Client: My target is the nucleoid-associated protein Tph_c29000, from the Terrabacteria group, and my binder is a nanobody. What is the site like?

Target: MGFGNMQKMMKQVQKMQAEMARVQQELGDIHVEGSAGGGAVRVVSNCHQEIQEVKIDPAAIDPDDPSLLEDLVLTAVNEALKNARARASEELEKVTGGIKIPGLF

Starting nanobody: EVQLVESGGGLVQPGGSLRLSCAASGFTLRNILGIGWVRRAPGKGEELVARIDLVLGDTYYADSVKGRFTISADISKNTAYLQMNSLRVEDTAVYYCARIKGYSGGDPVFDIWGQGTLVTVSS

Backbone model:
């Protein structure tokens, strides 16, 4: 096959890789929530999985039984991180259109 | 290009009302942490007047404006608002909207600022 067809395909892959890198950086500006206990603990993460905010209802704070709050925080944080991964995948899929690229994914 | 553009400032008598707008372009309010309104009066430092957490839905107001000012956002118009009622001479300032990038020690950290809109309250 001709070298010209391979060069065109490589330029298309390079353009997609550049757009994916741009979107990957912008994911840090996209935010999601996780919560537990009916909102007793609410957590915000960006789509780089960096926790940005934790809000705790004072009614969930019992100094004599800290394990309840620890469980709520753990649950809320894990939900926020799960939602961040899901949202990041959605945003990157928009760039690829669902097309898998060998060596990239 | 990401931008915030304020509008709605002007001259108003004490006791009057104004609604400031903060139109976002280059990004959507749906995805961000929040928006804050900061004012700067001559001879005074900057004051965080109000902020809205667009993820959690919480609002914050400085004590100086509680009960008089209301922050809101319309995601479909990509615009945040500051409704200012019962205005006082002391509210005279340039008002800036800003995008909340994150928090440090509970305080908002802003990364994008509008140009400001002047509010003058005088008889």

Consultant: It spans a stretch of strands and neighbouring helices, with charged and polar side chains around a few hydrophobic ones. Every structure and binding effect here is computed rather than measured. Numbering is sequential along each chain and follows no antibody scheme.

Client: What happens with Leu56Phe in CDR2 plus Asp107Asn in CDR3?

Consultant: This mutant is predicted to be severely damaging. Leu56 lies against target Glu33, Arg42, Val44, Glu53 and Lys55, while Asp107 has no lasting contact. The mutant has no reliable placement on the target. Losing leucine's fit is the likelier cause, though the pair cannot establish that.

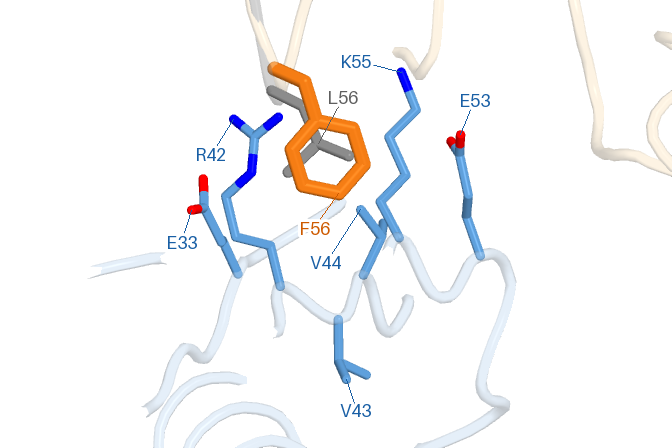
Leu56Phe near target Glu33, Arg42, Val44, Glu53 and Lys55, with the old side chain gray, the new orange and target residues blue. Each close-up shows one of several predicted models, with close polar atoms joined by dashes; some don't hold up in repeat predictions, and the text doesn't count them.

Client: And Val55Ile, in CDR2?

Consultant: It is predicted to be tolerated, with no real gain, so the start remains the running best. Valine touches target Glu33 and Val44; isoleucine keeps Val44 and exchanges Glu33 for His31, apparently an even trade.

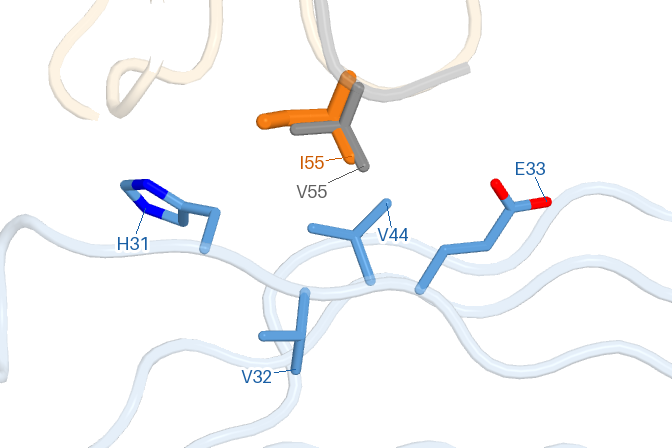
Val55Ile beside target His31, Val32, Glu33 and Val44.

Client: What about Leu56Arg?

Consultant: The calculation strongly disfavors it. Leucine's packing gives way to no dependable binding arrangement. Despite the nearby glutamates, a positive charge may sit poorly beside target Arg42 and Lys55.

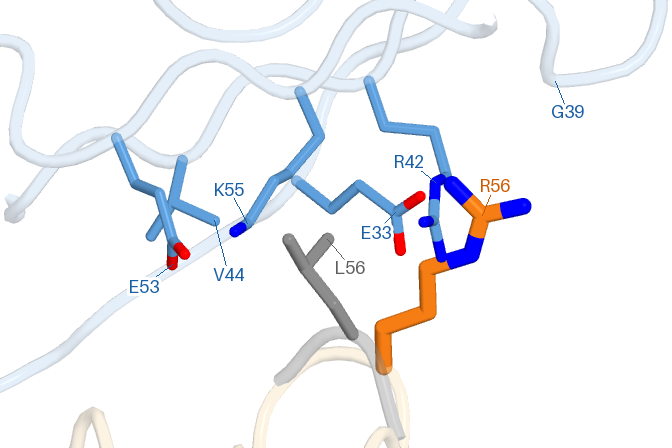
Leu56Arg, overlaid on the earlier design's pose, among target Glu33, Arg42, Val44, Glu53 and Lys55.

Client: How does Leu33Thr in CDR1 fare?

Consultant: It is expected to reduce affinity sharply. Leu33 rests against target His31 and Gln52, and with threonine no convincing complex emerges. A shorter, more polar side chain probably cannot supply that packing.

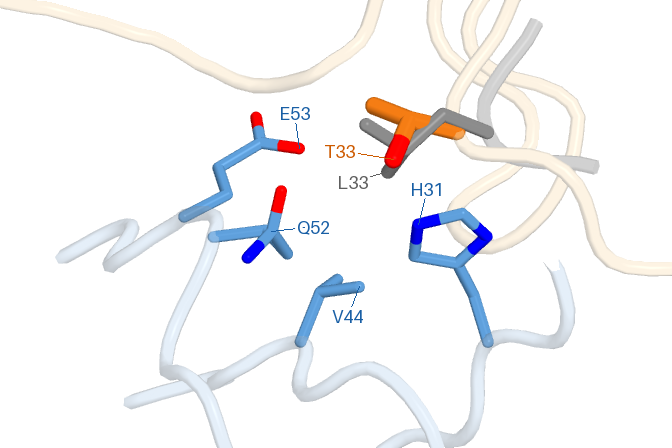
Leu33Thr with target His31, Val44, Gln52 and Glu53.

Client: And Asn31Trp, in the same loop?

Consultant: Predicted affinity is about unchanged, so it is not kept. Both residues contact target Ile30 and make backbone hydrogen bonds with target His31. Tryptophan replaces asparagine's hydrogen bond to target Arg87 with packing, seemingly of similar worth.

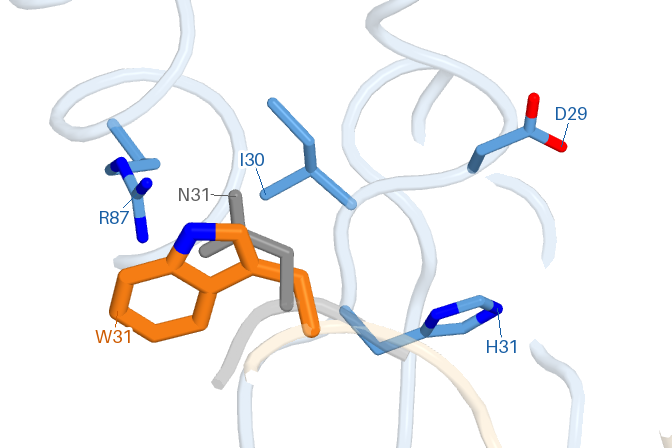
Asn31Trp near target Ile30, His31 and Arg87.

Client: Suppose Leu33Phe comes with Arg99Phe in CDR3?

Consultant: The modelled interface deteriorates badly, leaving the nanobody's position uncertain. The pair removes Arg99's salt bridge to target Asp29 and puts a rigid ring where leucine meets target His31 and Gln52. Either could be responsible.

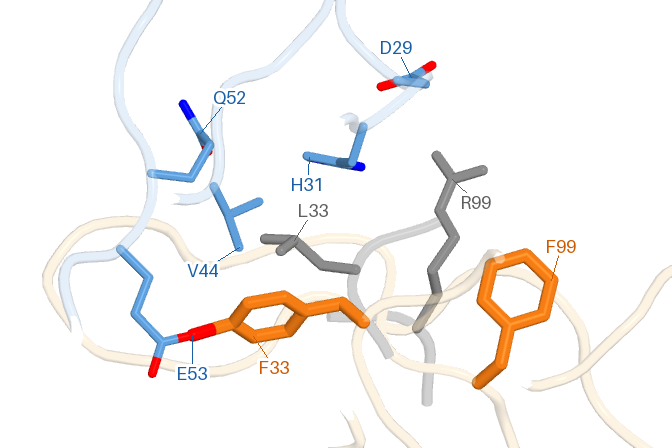
Leu33Phe and Arg99Phe with target Asp29, His31, Val44 and Gln52.

Client: What of Asn31Thr with Asp58Gln in CDR2?

Consultant: That mutant is heavily disfavored by the calculation, and has no trustworthy placement. Neutral glutamine cannot keep Asp58's salt bridge to target Arg42, and threonine may not reach target Arg87 as asparagine does. Their effects cannot be separated.

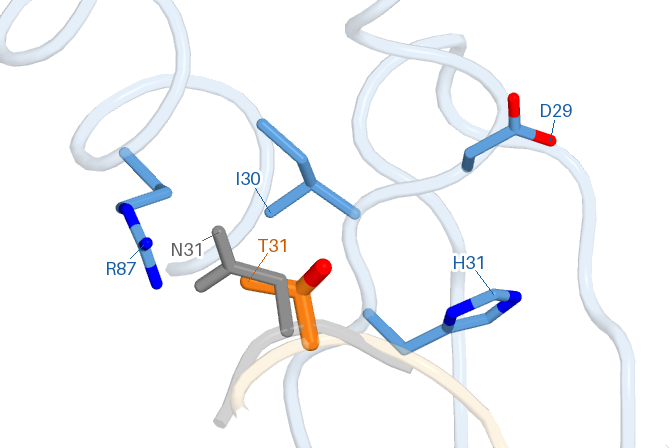
Asn31Thr beside target Ile30, His31 and Arg87.

Client: How about Asn31Tyr with Ile32Ala, both in CDR1?

Consultant: Together they are expected to enhance affinity, and the mutant becomes the running best. Tyrosine retains the contacts with target Ile30 and His31, and lies against target Arg87 instead of hydrogen bonding to it. Binder residue 32 only grazes target Asp29 and His31, before and after. Aromatic rings pair well with arginine, but tryptophan makes the same contacts without a gain, so that packing alone does not explain the result.

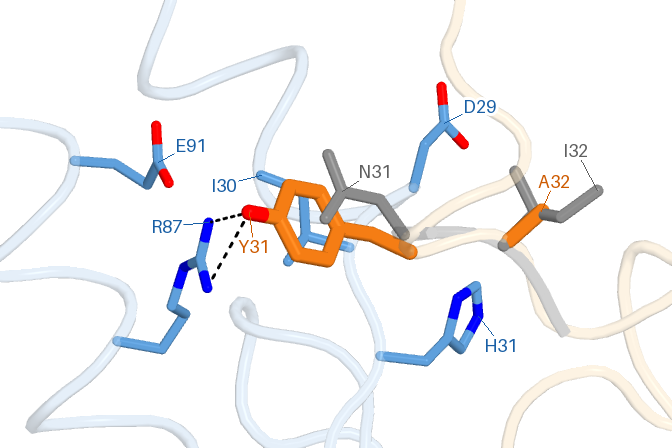
Asn31Tyr and Ile32Ala with target Asp29, Ile30, His31 and Arg87.

Client: On that background, what does Gly102Ser in CDR3 do?

Consultant: The modelled interface improves, and serine is carried forward. Glycine hardly reaches target Gln52, whereas serine packs against it, and binder Tyr103 gains a backbone-to-backbone hydrogen bond with that glutamine. Binder Val55 loses a contact with target His31. Being less flexible than glycine, serine may steady the loop against the strand.

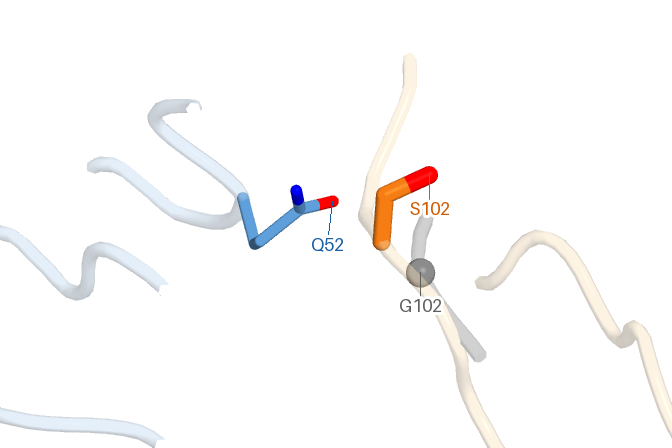
Gly102Ser next to target Gln52.

Client: And its neighbour, with Lys101Gly?

Consultant: This substitution is predicted to be damaging, so lysine stays. In the running best, Lys101 forms a salt bridge with target Asp29; glycine merely brushes target Gln52. Binder Ser102 and Tyr103 lose their hold on Gln52, and binder Leu33 leaves target Val44, although binder Val55 gains target Glu33. Lost charge pairing and a looser loop may both matter.

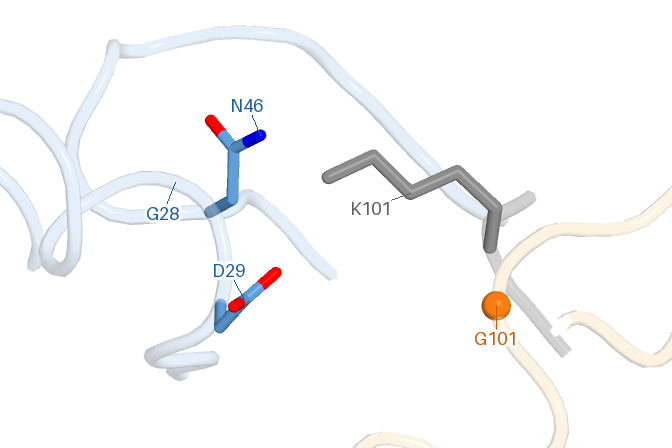
Lys101Gly with target Gly28, Asp29 and Asn46.

Client: What comes of Val55Met together with Tyr103Phe?

Consultant: The calculation favors this mutant, making it the running best. Where valine touches only target Val44, the longer, flexible methionine also reaches target His31 and Val32. Phenylalanine keeps tyrosine's backbone bond to target Gln52 and its packing against target Glu53, suggesting the hydroxyl is dispensable. Binder Asp58 also switches its salt bridge from target Arg42 to Lys55. Methionine's reach is a plausible reason, but neither substitution is seen alone.

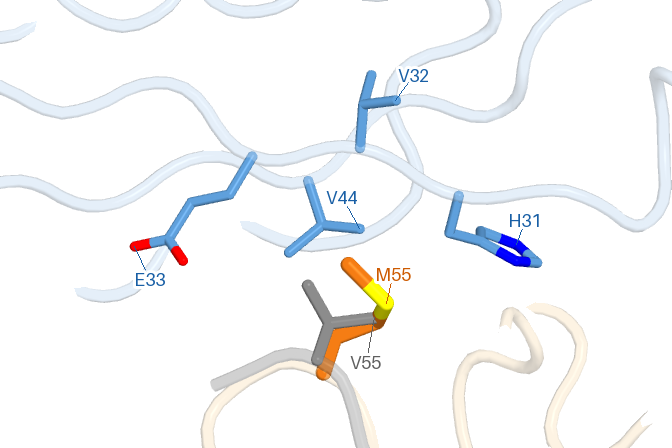
Val55Met among target His31, Val32, Glu33 and Val44.

Client: What if Leu33Phe and Leu56Phe are combined?

Consultant: Expected affinity falls steeply. Here Leu33 contacts target His31 and Val44, while Leu56 covers Val44 and its charged neighbours. With both rings, no credible complex forms, perhaps because flat, bulky groups fit poorly around that valine.

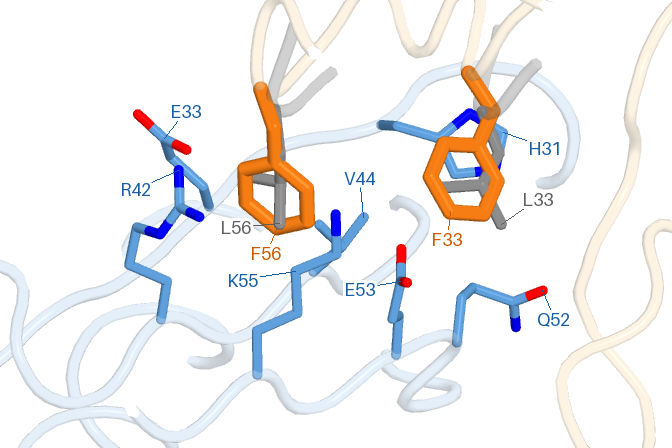
Leu33Phe and Leu56Phe near target His31, Arg42, Val44 and Glu53.

Client: And Leu56Trp with Ser102Asn?

Consultant: The pair is predicted to be highly damaging. Tryptophan keeps target Glu33, Arg42 and Val44 but loses Glu53 and Lys55, while asparagine still meets target Gln52. That points toward tryptophan's shape, without clearing asparagine.

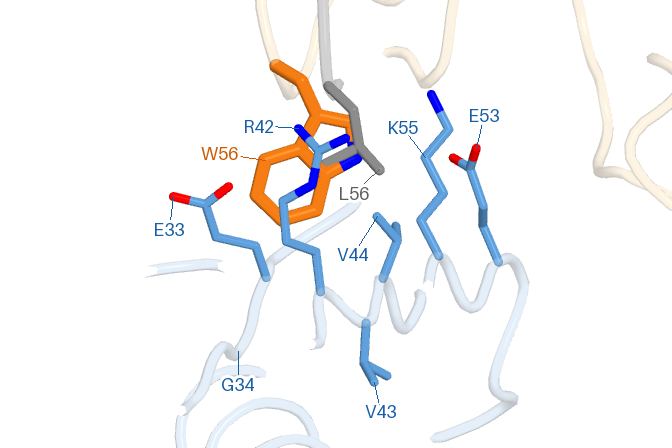
Leu56Trp beside target Glu33, Arg42, Val44, Glu53 and Lys55.

Client: How does Leu56Tyr do by itself?

Consultant: It too is strongly disfavored by the calculation. Leucine's broad contact is replaced by no settled arrangement. This isolates the position and, alongside the other replacements, suggests a need for leucine's compact, aliphatic shape.

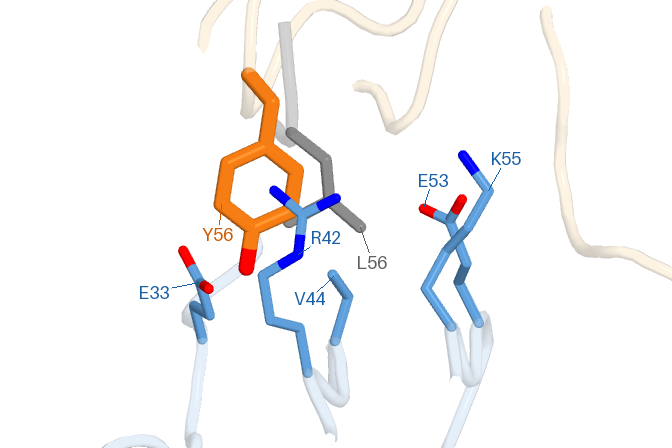
Leu56Tyr, overlaid on the earlier design's pose, with target Glu33, Arg42, Val44, Glu53 and Lys55.

Client: What about Ser102Tyr plus Phe103His?

Consultant: The modelled interface deteriorates greatly, and the running best stands. Tyrosine still touches target Gln52, and histidine preserves the backbone bond to Gln52 and the packing against target Glu53. The contacts do not explain the loss.

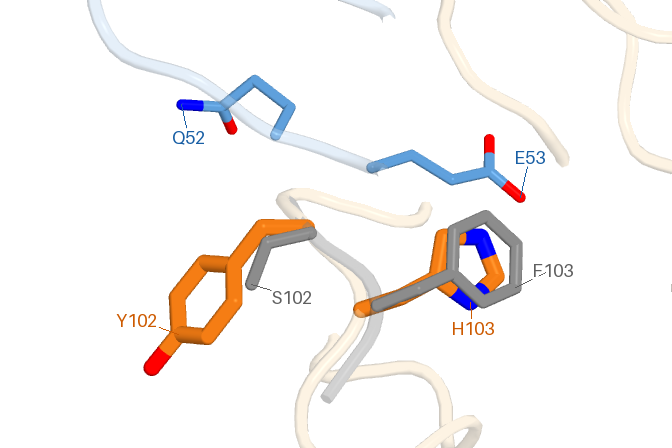
Ser102Tyr and Phe103His beside target Gln52 and Glu53.

Client: And Ser104Arg, in CDR3?

Consultant: It is predicted to be advantageous and is kept. Neither serine nor arginine makes a persistent target contact, so the contacts offer no explanation. Longer-range attraction to the target's acidic residues is only a possibility.

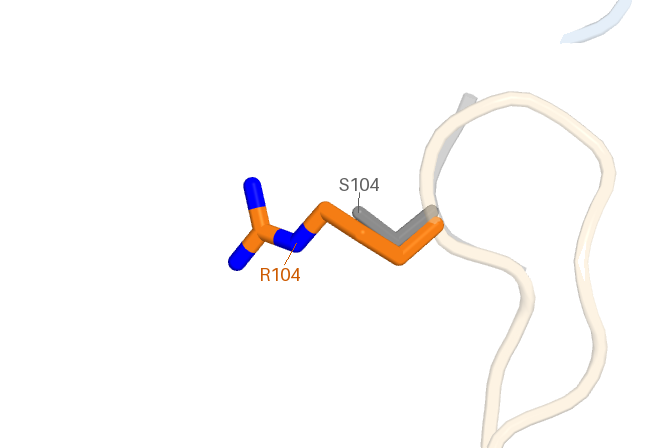
Ser104Arg, with no target residue near enough to be drawn.

Client: Which design comes out best overall?

Consultant: The one carrying Asn31Tyr, Ile32Ala, Val55Met, Gly102Ser, Tyr103Phe and Ser104Arg. It is predicted to be far better than the start, with a confidently modelled interface.

Its sequence: EVQLVESGGGLVQPGGSLRLSCAASGFTLRYALGIGWVRRAPGKGEELVARIDLMLGDTYYADSVKGRFTISADISKNTAYLQMNSLRVEDTAVYYCARIKSFRGGDPVFDIWGQGTLVTVSS

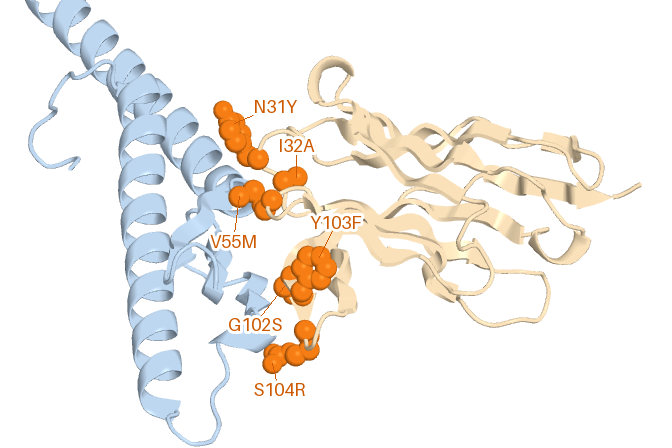
The whole final complex, target pale blue and binder pale orange, with side chains that differ from the start as orange spheres.

Client: So what does this target want from a binder?

Consultant: The predictions favor aliphatic packing around target Val44, from binder Leu33 and Leu56, with methionine at 55 reaching toward target His31 and Val32. In CDR1 they favor Tyr31, paired with Ala32, lying against target Ile30 and Arg87 while bonding through its backbone to target His31. In CDR3 they favor a small serine at 102 against target Gln52, followed by phenylalanine, which bonds to that residue's backbone and covers target Glu53.

They also favor keeping complementary charges: binder Asp58 near target Lys55 or Arg42, and binder Arg99 and Lys101 near target Asp29, although only Lys101 is examined alone. Arginine at 104 helps without a clear partner. On the binder, the predictions argue against aromatics or arginine at 56, threonine at 33 and glycine at 101. Phenylalanine at 33, larger residues at 102 and histidine at 103 also warrant caution, though each is disfavored only alongside another substitution.